Researcher: How does a small helical protein grip a surface where acidic side chains, lysines and exposed backbone lie side by side? That is the problem posed by this site on an EfeO-type cupredoxin-like domain-containing protein from Candidatus Yanofskybacteria.

The target sequence is MKINRSRLSLLFGMALMMVGGLLNNSTAAPREIKISIGKKNVFVVAGSKTSEIHVKAGEVVLLTFTVSKRDEDVSHTFTVNEFKDQGWDIELEEGTKSYKLVVPDKPGTYEFLCAIKCGPGHDDMKGKLVIE

The starting binder sequence is SDLERSLRSLRKQFRKLQEKFRRAGSPEERRELLEESREKFRFLREQFGGEAKEEFPEIEEFIERNLP

Structure prediction before any mutation:
Amino acid sequence: MKINRSRLSLLFGMALMMVGGLLNNSTAAPREIKISIGKKNVFVVAGSKTSEIHVKAGEVVLLTFTVSKRDEDVSHTFTVNEFKDQGWDIELEEGTKSYKLVVPDKPGTYEFLCAIKCGPGHDDMKGKLVIE
Amino acid sequence: SDLERSLRSLRKQFRKLQEKFRRAGSPEERRELLEESREKFRFLREQFGGEAKEEFPEIEEFIERNLP
């Protein structure tokens, strides 16, 4: 991407403000969203009674998944089908692990779900991604 | 693909069943394990809707062969 000389001088001087603005969005700690999966194959979003994730278009988020140990070694995913190609398709492992994602610039309400056939409860293993 | 990931998960669950079967400490524990597994894999087979043609016959044969 080419930045003209006036903006590049602003970026060295104000280049720090424009680059600082971009770097603040890129270098600031992302908002953490905690999601857990228990024995009943249900997504639980911290702070939400309805398994909903509310984010802003273009926001960088840190999704932290805590997956309870299962006797059966069943695999799960966290998948938003519309945005699979943008990293919104995560194979989940037992324990706690975090993933840094960019929220798509497409406001709307989308479904996140488990895309793997995981037995009883699978049909209800879903929630909402609300992009504002 | 979603099918390929589902098949990997199914194969892991079958390997886990076989490991638990080998480690079970009594015939009664083995019977309970196999009966629970039969019901679970029945649910999974329905979810696969006719897919996993190689896996389910092998799983079902293992369970039937080892039930009293």

Modeller: Every structure and binding verdict here is computed, not measured. The binder has 68 residues, and the target residues at the site are numbered 71 and above. Binder helix 1 presents arginines to target Asp89 and Glu91, while helix 2 lies against the loop from Lys117 to Pro120. Each variant is compared with its parent, the best design so far.

Researcher: In helix 2, binder Lys40 has no steady contact and Leu44 rests on target Cys118 and Gly119. What does K40E/L44I do?

Modeller: The modelled interface is about as good as before, so the parent stays. Glu40 only grazes Val74 and Pro120, and Ile44 keeps the Gly119 contact. Neither replacement seems to add much.

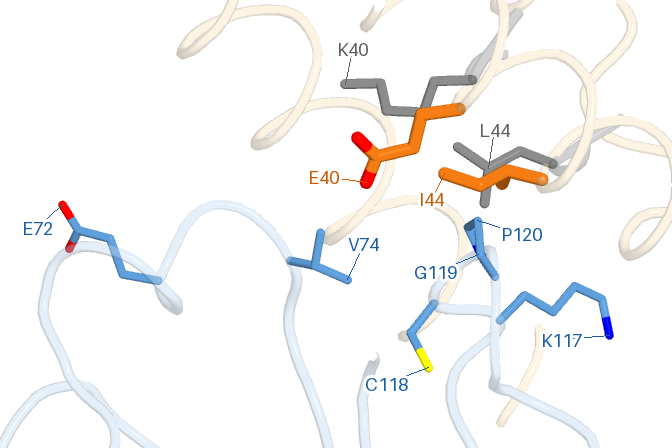
K40E/L44I near target Val74, Gly119 and Pro120, with old side chains gray, new ones orange and target residues blue. Only one of the repeated predictions is pictured each time, with dashes for its possible hydrogen bonds; the text counts only contacts that most of the models share.

Researcher: In helix 1, Arg5 forms salt bridges with target Asp89 and Glu91 and leans on Ile116, while Lys12 hydrogen-bonds to Ser75. What about R5M/K12P?

Modeller: It is predicted to destabilize the complex severely, and no reliable pose emerges. Methionine cannot form salt bridges and proline disrupts helices, so either could be responsible.

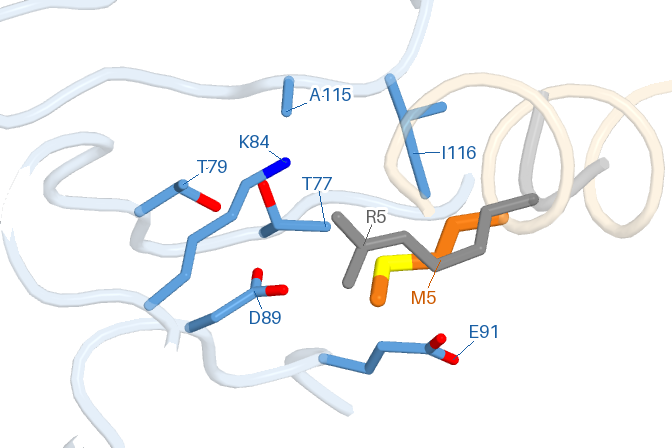
R5M overlaid on the parent's pose, near target Asp89, Glu91 and Ile116.

Researcher: R5G/R8Y/L44V/Q47N changes Arg5, Leu44, Arg8, which pairs with target Glu91, and Gln47, which lies against Lys117 and hydrogen-bonds to the Gly119 backbone. How does it fare?

Modeller: It comes out far behind in the prediction, with no trustworthy placement. Both helices have altered contact residues, so the cause cannot be singled out.

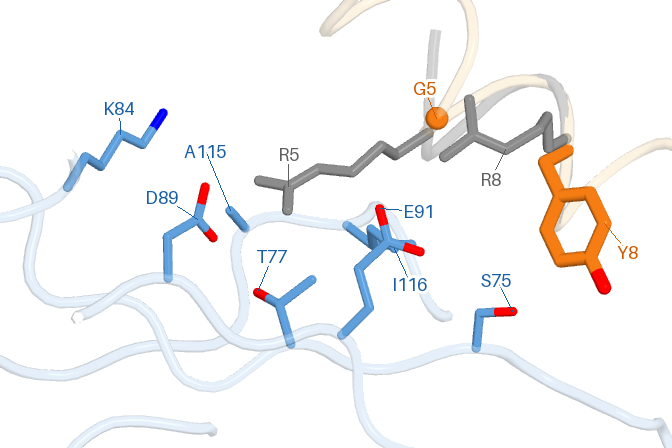
R5G/R8Y overlaid on the parent's pose, near target Asp89 and Glu91.

Researcher: And R8Y alone, at the arginine paired with Glu91?

Modeller: The calculation has no real preference, and the parent is kept. Tyr8 makes no steady contact, so that salt bridge appears dispensable, perhaps because Arg5 also engages Glu91.

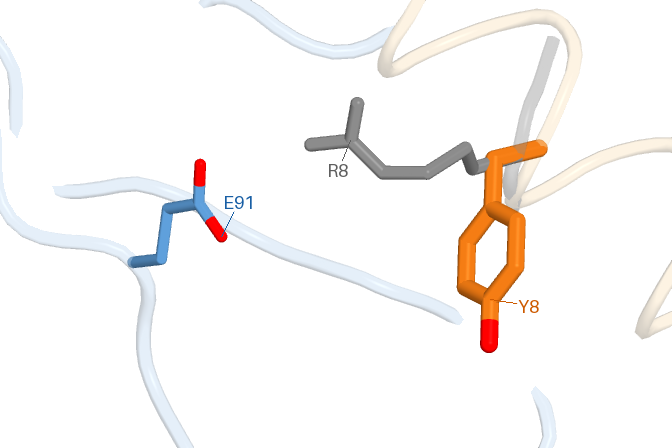
R8Y beside target Glu91.

Researcher: What happens with Q47Y, where glutamine meets target Lys117 and Gly119?

Modeller: The modelled interface deteriorates. Tyr47 keeps the Gly119 hydrogen bond and also reaches Pro120 and His122, while binder Glu51 gains a salt bridge to Lys117. These added contacts do not explain the decline.

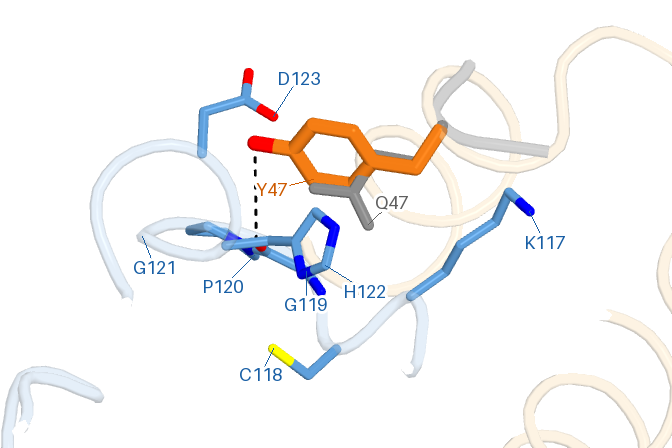
Q47Y beside target Lys117, Gly119, Pro120 and His122.

Researcher: Besides Gln47, S9Y/F43E/R45H/Q47D involves Ser9, which hydrogen-bonds to the target Ser75 backbone, Phe43, which rests on Pro120, and Arg45, which has no steady partner. What is the verdict?

Modeller: It is strongly disfavored by the calculation. Tyr9 trades the hydrogen bond for packing against Ser75, Ile116 and Cys118. Glu43 still meets Pro120, His45 stays free, and Asp47 holds the loop but sits near the like-charged Asp123. Crowding at position 9 is one plausible cause.

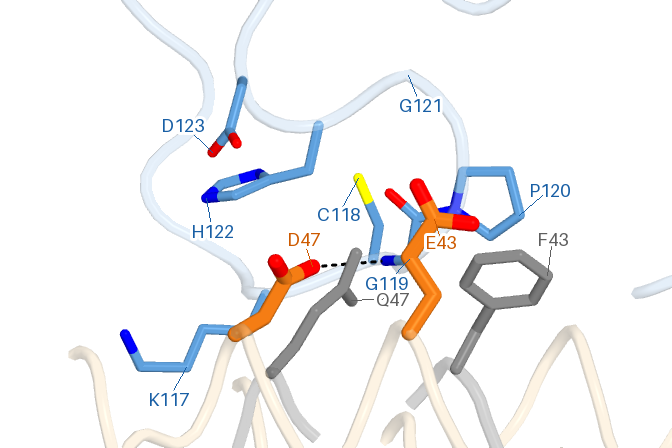
F43E/Q47D near target Lys117, Gly119, Pro120 and Asp123.

Researcher: R5D/Q47N reverses the charge facing Asp89 and Glu91 and shortens the amide facing Gly119. What follows?

Modeller: It is predicted to diminish binding sharply, leaving the pose uncertain. Asp5 would probably be repelled by those acids, although Asn47 may contribute.

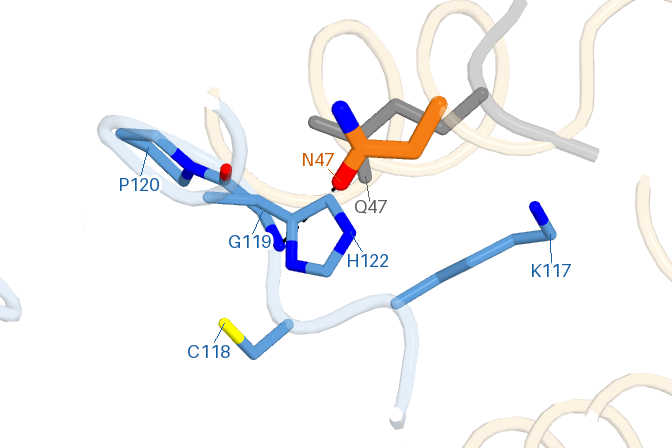
Q47N near target Lys117 and Gly119.

Researcher: Consider S1Y/S9A/K40R/Q47E. Binder Ser1 and Lys40 have no steady contacts, while Ser9 and Gln47 bond to target backbone.

Modeller: The modelled interface deteriorates badly. Tyr1 settles against Lys117, and binder Asp2 exchanges its Lys84 salt bridge for a backbone bond to Ala115. Ala9 loses the Ser75 bond, Arg40 merely brushes Asp73, and Glu47 approaches Asp123. Several of these shifts could be costly.

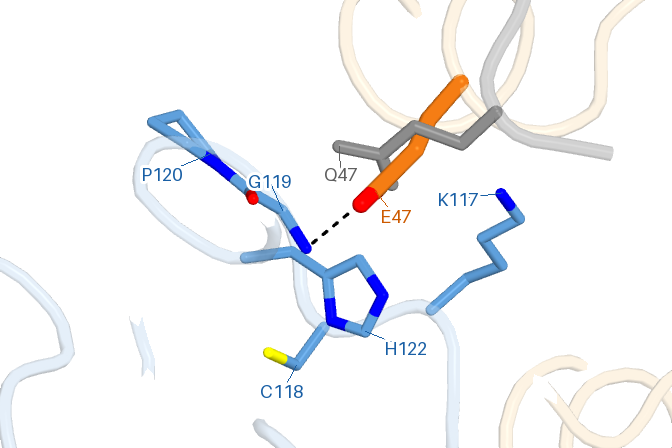
Q47E near target Lys117, Gly119 and His122.

Researcher: What about R5H by itself, at the position bridging Asp89 and Glu91?

Modeller: This variant falls far behind in the prediction and has no dependable pose. Histidine is shorter and mostly neutral, so it probably cannot span the acids. This isolates Arg5 as important, and its loss could also account for the earlier position 5 results.

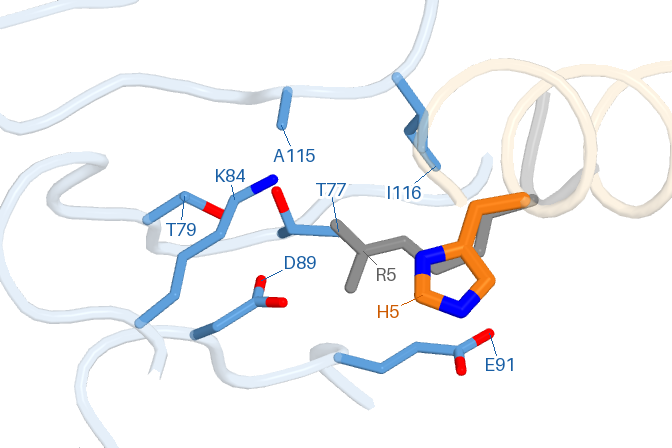
R5H near target Asp89, Glu91 and Ile116.

Researcher: Binder Gln13 touches target Val74, and Phe43 touches Pro120. How does Q13R/F43E compare?

Modeller: It is favored by the calculation and becomes the parent. Arg13 hydrogen-bonds to the Cys118 backbone, Glu43 only skims Pro120, and Ser9 loses its Ser75 bond. The new bond may help, as may removing an exposed aromatic ring, but the two replacements cannot be separated.

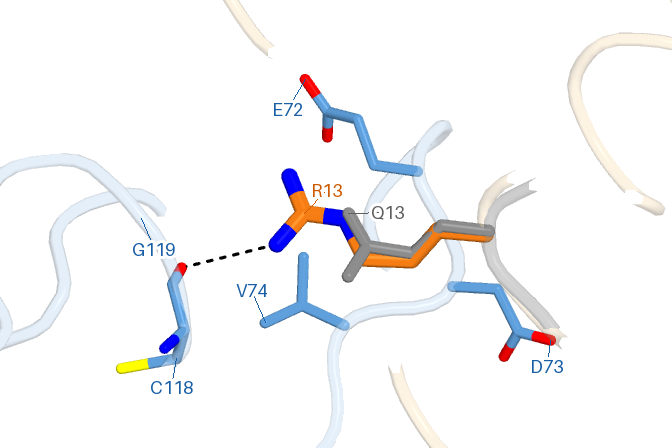
Q13R near target Val74 and Cys118.

Researcher: In this parent, Asp2 pairs with target Lys84, Leu44 meets Lys117, Gln47 contacts Lys117, Gly119 and His122, and Glu51 grazes Lys117. What does D2S/L44H/Q47H/E51D give?

Modeller: It is predicted to destabilize the complex greatly, and the binder cannot be placed with confidence. Losing the salt bridge or fitting two imidazole rings beside the loop might each be to blame.

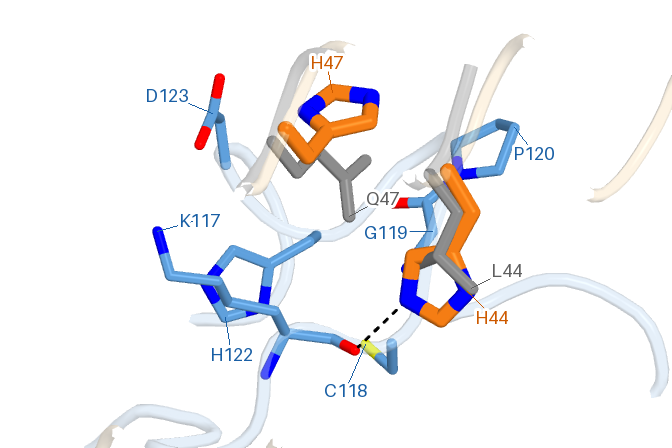
L44H/Q47H near target Lys117, Gly119 and His122.

Researcher: Binder Ser6 nestles against target Lys117 and hydrogen-bonds to its backbone. What about S6Y?

Modeller: The calculation disfavors it heavily and finds no convincing pose. A hydroxyl so close to the helix suggests a tight approach, with little room for a ring.

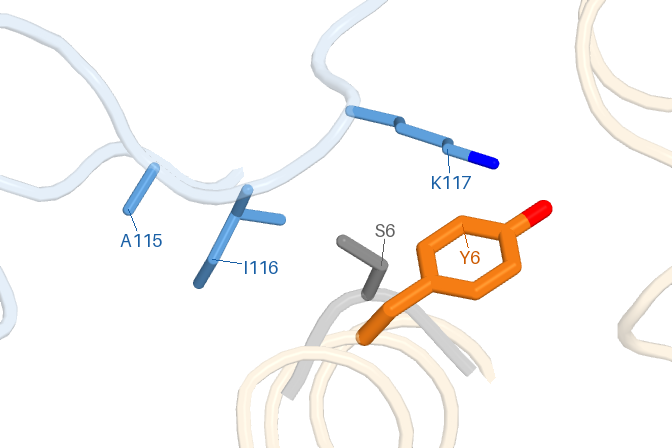
S6Y beside target Ala115, Ile116 and Lys117.

Researcher: R13A replaces the arginine bonded to the Cys118 backbone. What is the effect?

Modeller: The modelled interface improves, making this the parent. Ala13 forms a backbone-to-backbone hydrogen bond with target Asp73, Ser9 regains its Ser75 bond, and binder Lys20 pairs with Asp73, although Lys40 lets go of Glu72. A small side chain probably lets helix 1 sit closer to this loop.

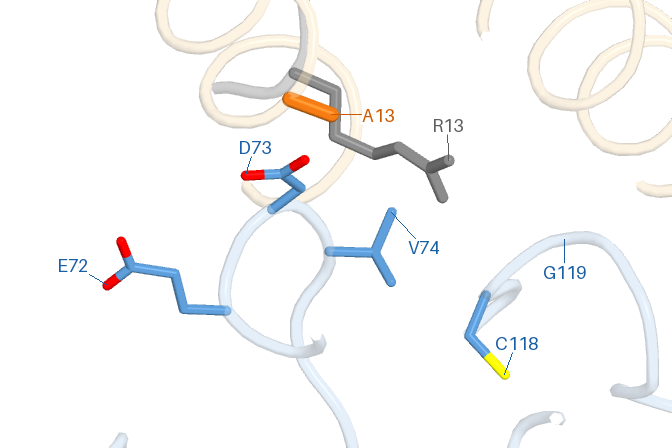
R13A near target Asp73, Val74 and Cys118.

Researcher: A13R/Q47D changes that alanine beside Asp73 and the glutamine against Lys117, Gly119 and His122. Where does it land?

Modeller: Behind the parent in the prediction. Arg13 makes only glancing contacts, and both Ser9 and Lys12 lose their bonds to Ser75. Asp47 keeps the loop contacts, though near Asp123. Given the R13A result, arginine is the likelier cause.

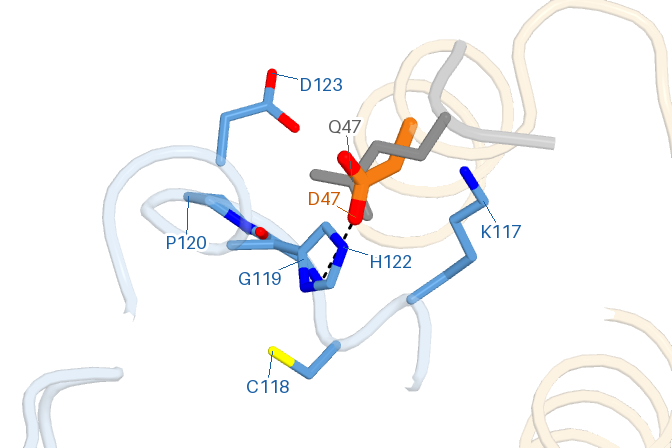
Q47D near target Lys117, Gly119, His122 and Asp123.

Researcher: Neither binder Ser1 nor Glu36 steadily touches the target. What does S1Y/E36K do?

Modeller: It is predicted to diminish binding greatly. Lys36 finds no partner, while Tyr1 again lies against Lys117 and Asp2 again loses Lys84. Leu44 also shifts from Lys117 and Gly119 to Val74. The repeated pattern suggests that Tyr1 disturbs how the binder sits.

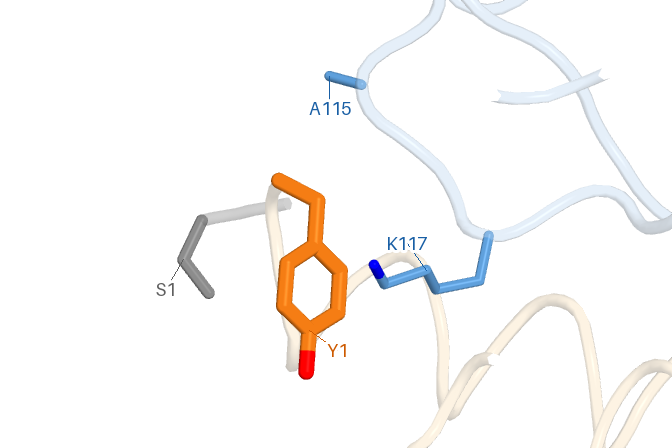
S1Y near target Ala115 and Lys117, with the parent overlaid on the variant's pose.

Researcher: Take E36K/S37Y/K40I/Q47D. Glu36 and Ser37 lack steady contacts, Lys40 now pairs with target Asp73 and touches Pro120, and Gln47 holds the Gly119 loop.

Modeller: This combination is predicted to stabilize the complex, and it becomes the parent. Lys36 forms a salt bridge with Asp71, Tyr37 lies against Asp71 and bonds to its backbone, and Ile40 meets Glu72. Asp47 bonds to the Cys118 and Gly119 backbone, and Lys12 gains a bond to the Asp73 backbone. Wider coverage of the acidic loop probably helps, but no single replacement can take the credit.

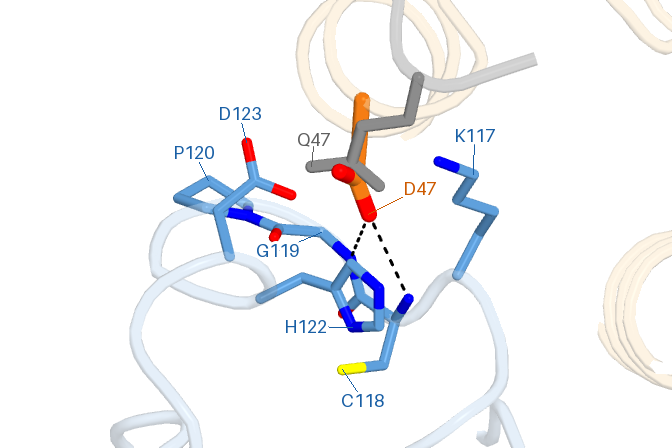
Q47D near target Cys118, Gly119, His122 and Asp123.

Researcher: Ala13 now lightly touches target Glu72, Asp73 and Val74. How does A13R alone behave here?

Modeller: It comes out far behind in the prediction. Arg13 presses against Glu72 and Val74, while Ser9 and Lys12 lose their bonds to the Ser75 and Asp73 backbone. Its bulk seems to cost the neighbors their grip, despite a charge that suits the loop.

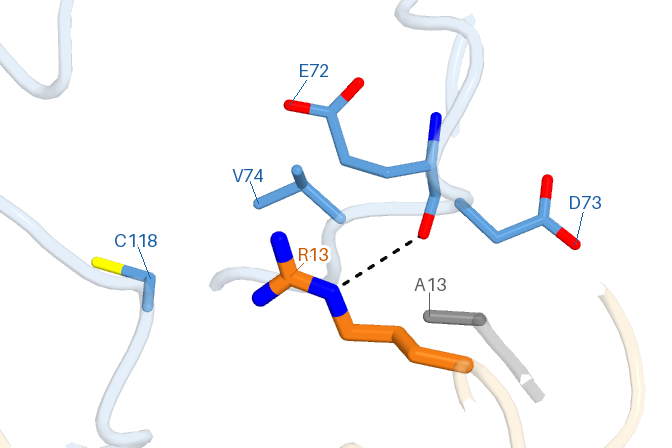
A13R near target Glu72, Asp73 and Val74.

Researcher: Binder Ile40 rests on target Glu72, and Glu51 just brushes Lys117. What about I40R/E51D?

Modeller: It is disfavored by the calculation. Arg40 forms salt bridges with Asp71 and Glu72, and Asp51 still just brushes Lys117. However, Lys12 loses packing and backbone bonding at Asp73, and Arg5 loses packing against Glu91. Those losses may outweigh the gains, though either replacement could cause them.

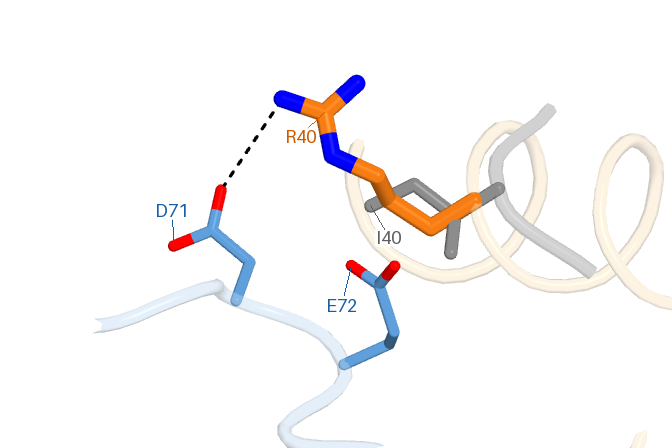
I40R near target Asp71 and Glu72.

Researcher: Which design is best overall?

Modeller: The one carrying Q13A/E36K/S37Y/K40I/F43E/Q47D. It comes out far ahead of the start in the prediction, with a confidently modelled interface.

Its sequence is SDLERSLRSLRKAFRKLQEKFRRAGSPEERRELLEKYREIFRELREDFGGEAKEEFPEIEEFIERNLP

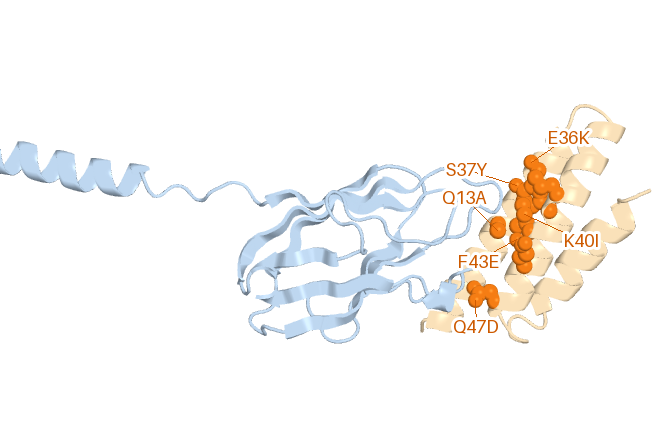
The whole final complex, with the target pale blue, the binder pale orange and side chains that differ from the start as orange spheres.

Researcher: So what does this target want from a binder?

Modeller: On binder helix 1, the predictions favor a long, positive Arg5 reaching target Asp89 and Glu91, whereas Arg8 appears optional. They favor small residues where the helix approaches target backbone: Ser6 at Lys117, Ala13 beside Asp73 and, less certainly, Ser9 at Ser75. The best model also pairs binder Asp2 with Lys84, and Lys12 with Asp73 and Glu93.

On helix 2, the favored design meets target Asp71 and Glu72 with positive Lys36, aromatic Tyr37 and hydrophobic Ile40. Glu43, Leu44 and Phe48 line the loop from Lys117 to Pro120, where a compact, polar Asp47 bonds to the backbone. Support for these helix 2 choices comes from the group, not from individual residues.

The predictions argue against replacing Arg5, against tyrosine at 6 or 47 and probably at 1, and against arginine in place of Ala13. They also favor judging each new salt bridge or packing contact by what its neighbors lose, especially their hydrogen bonds to the target's backbone.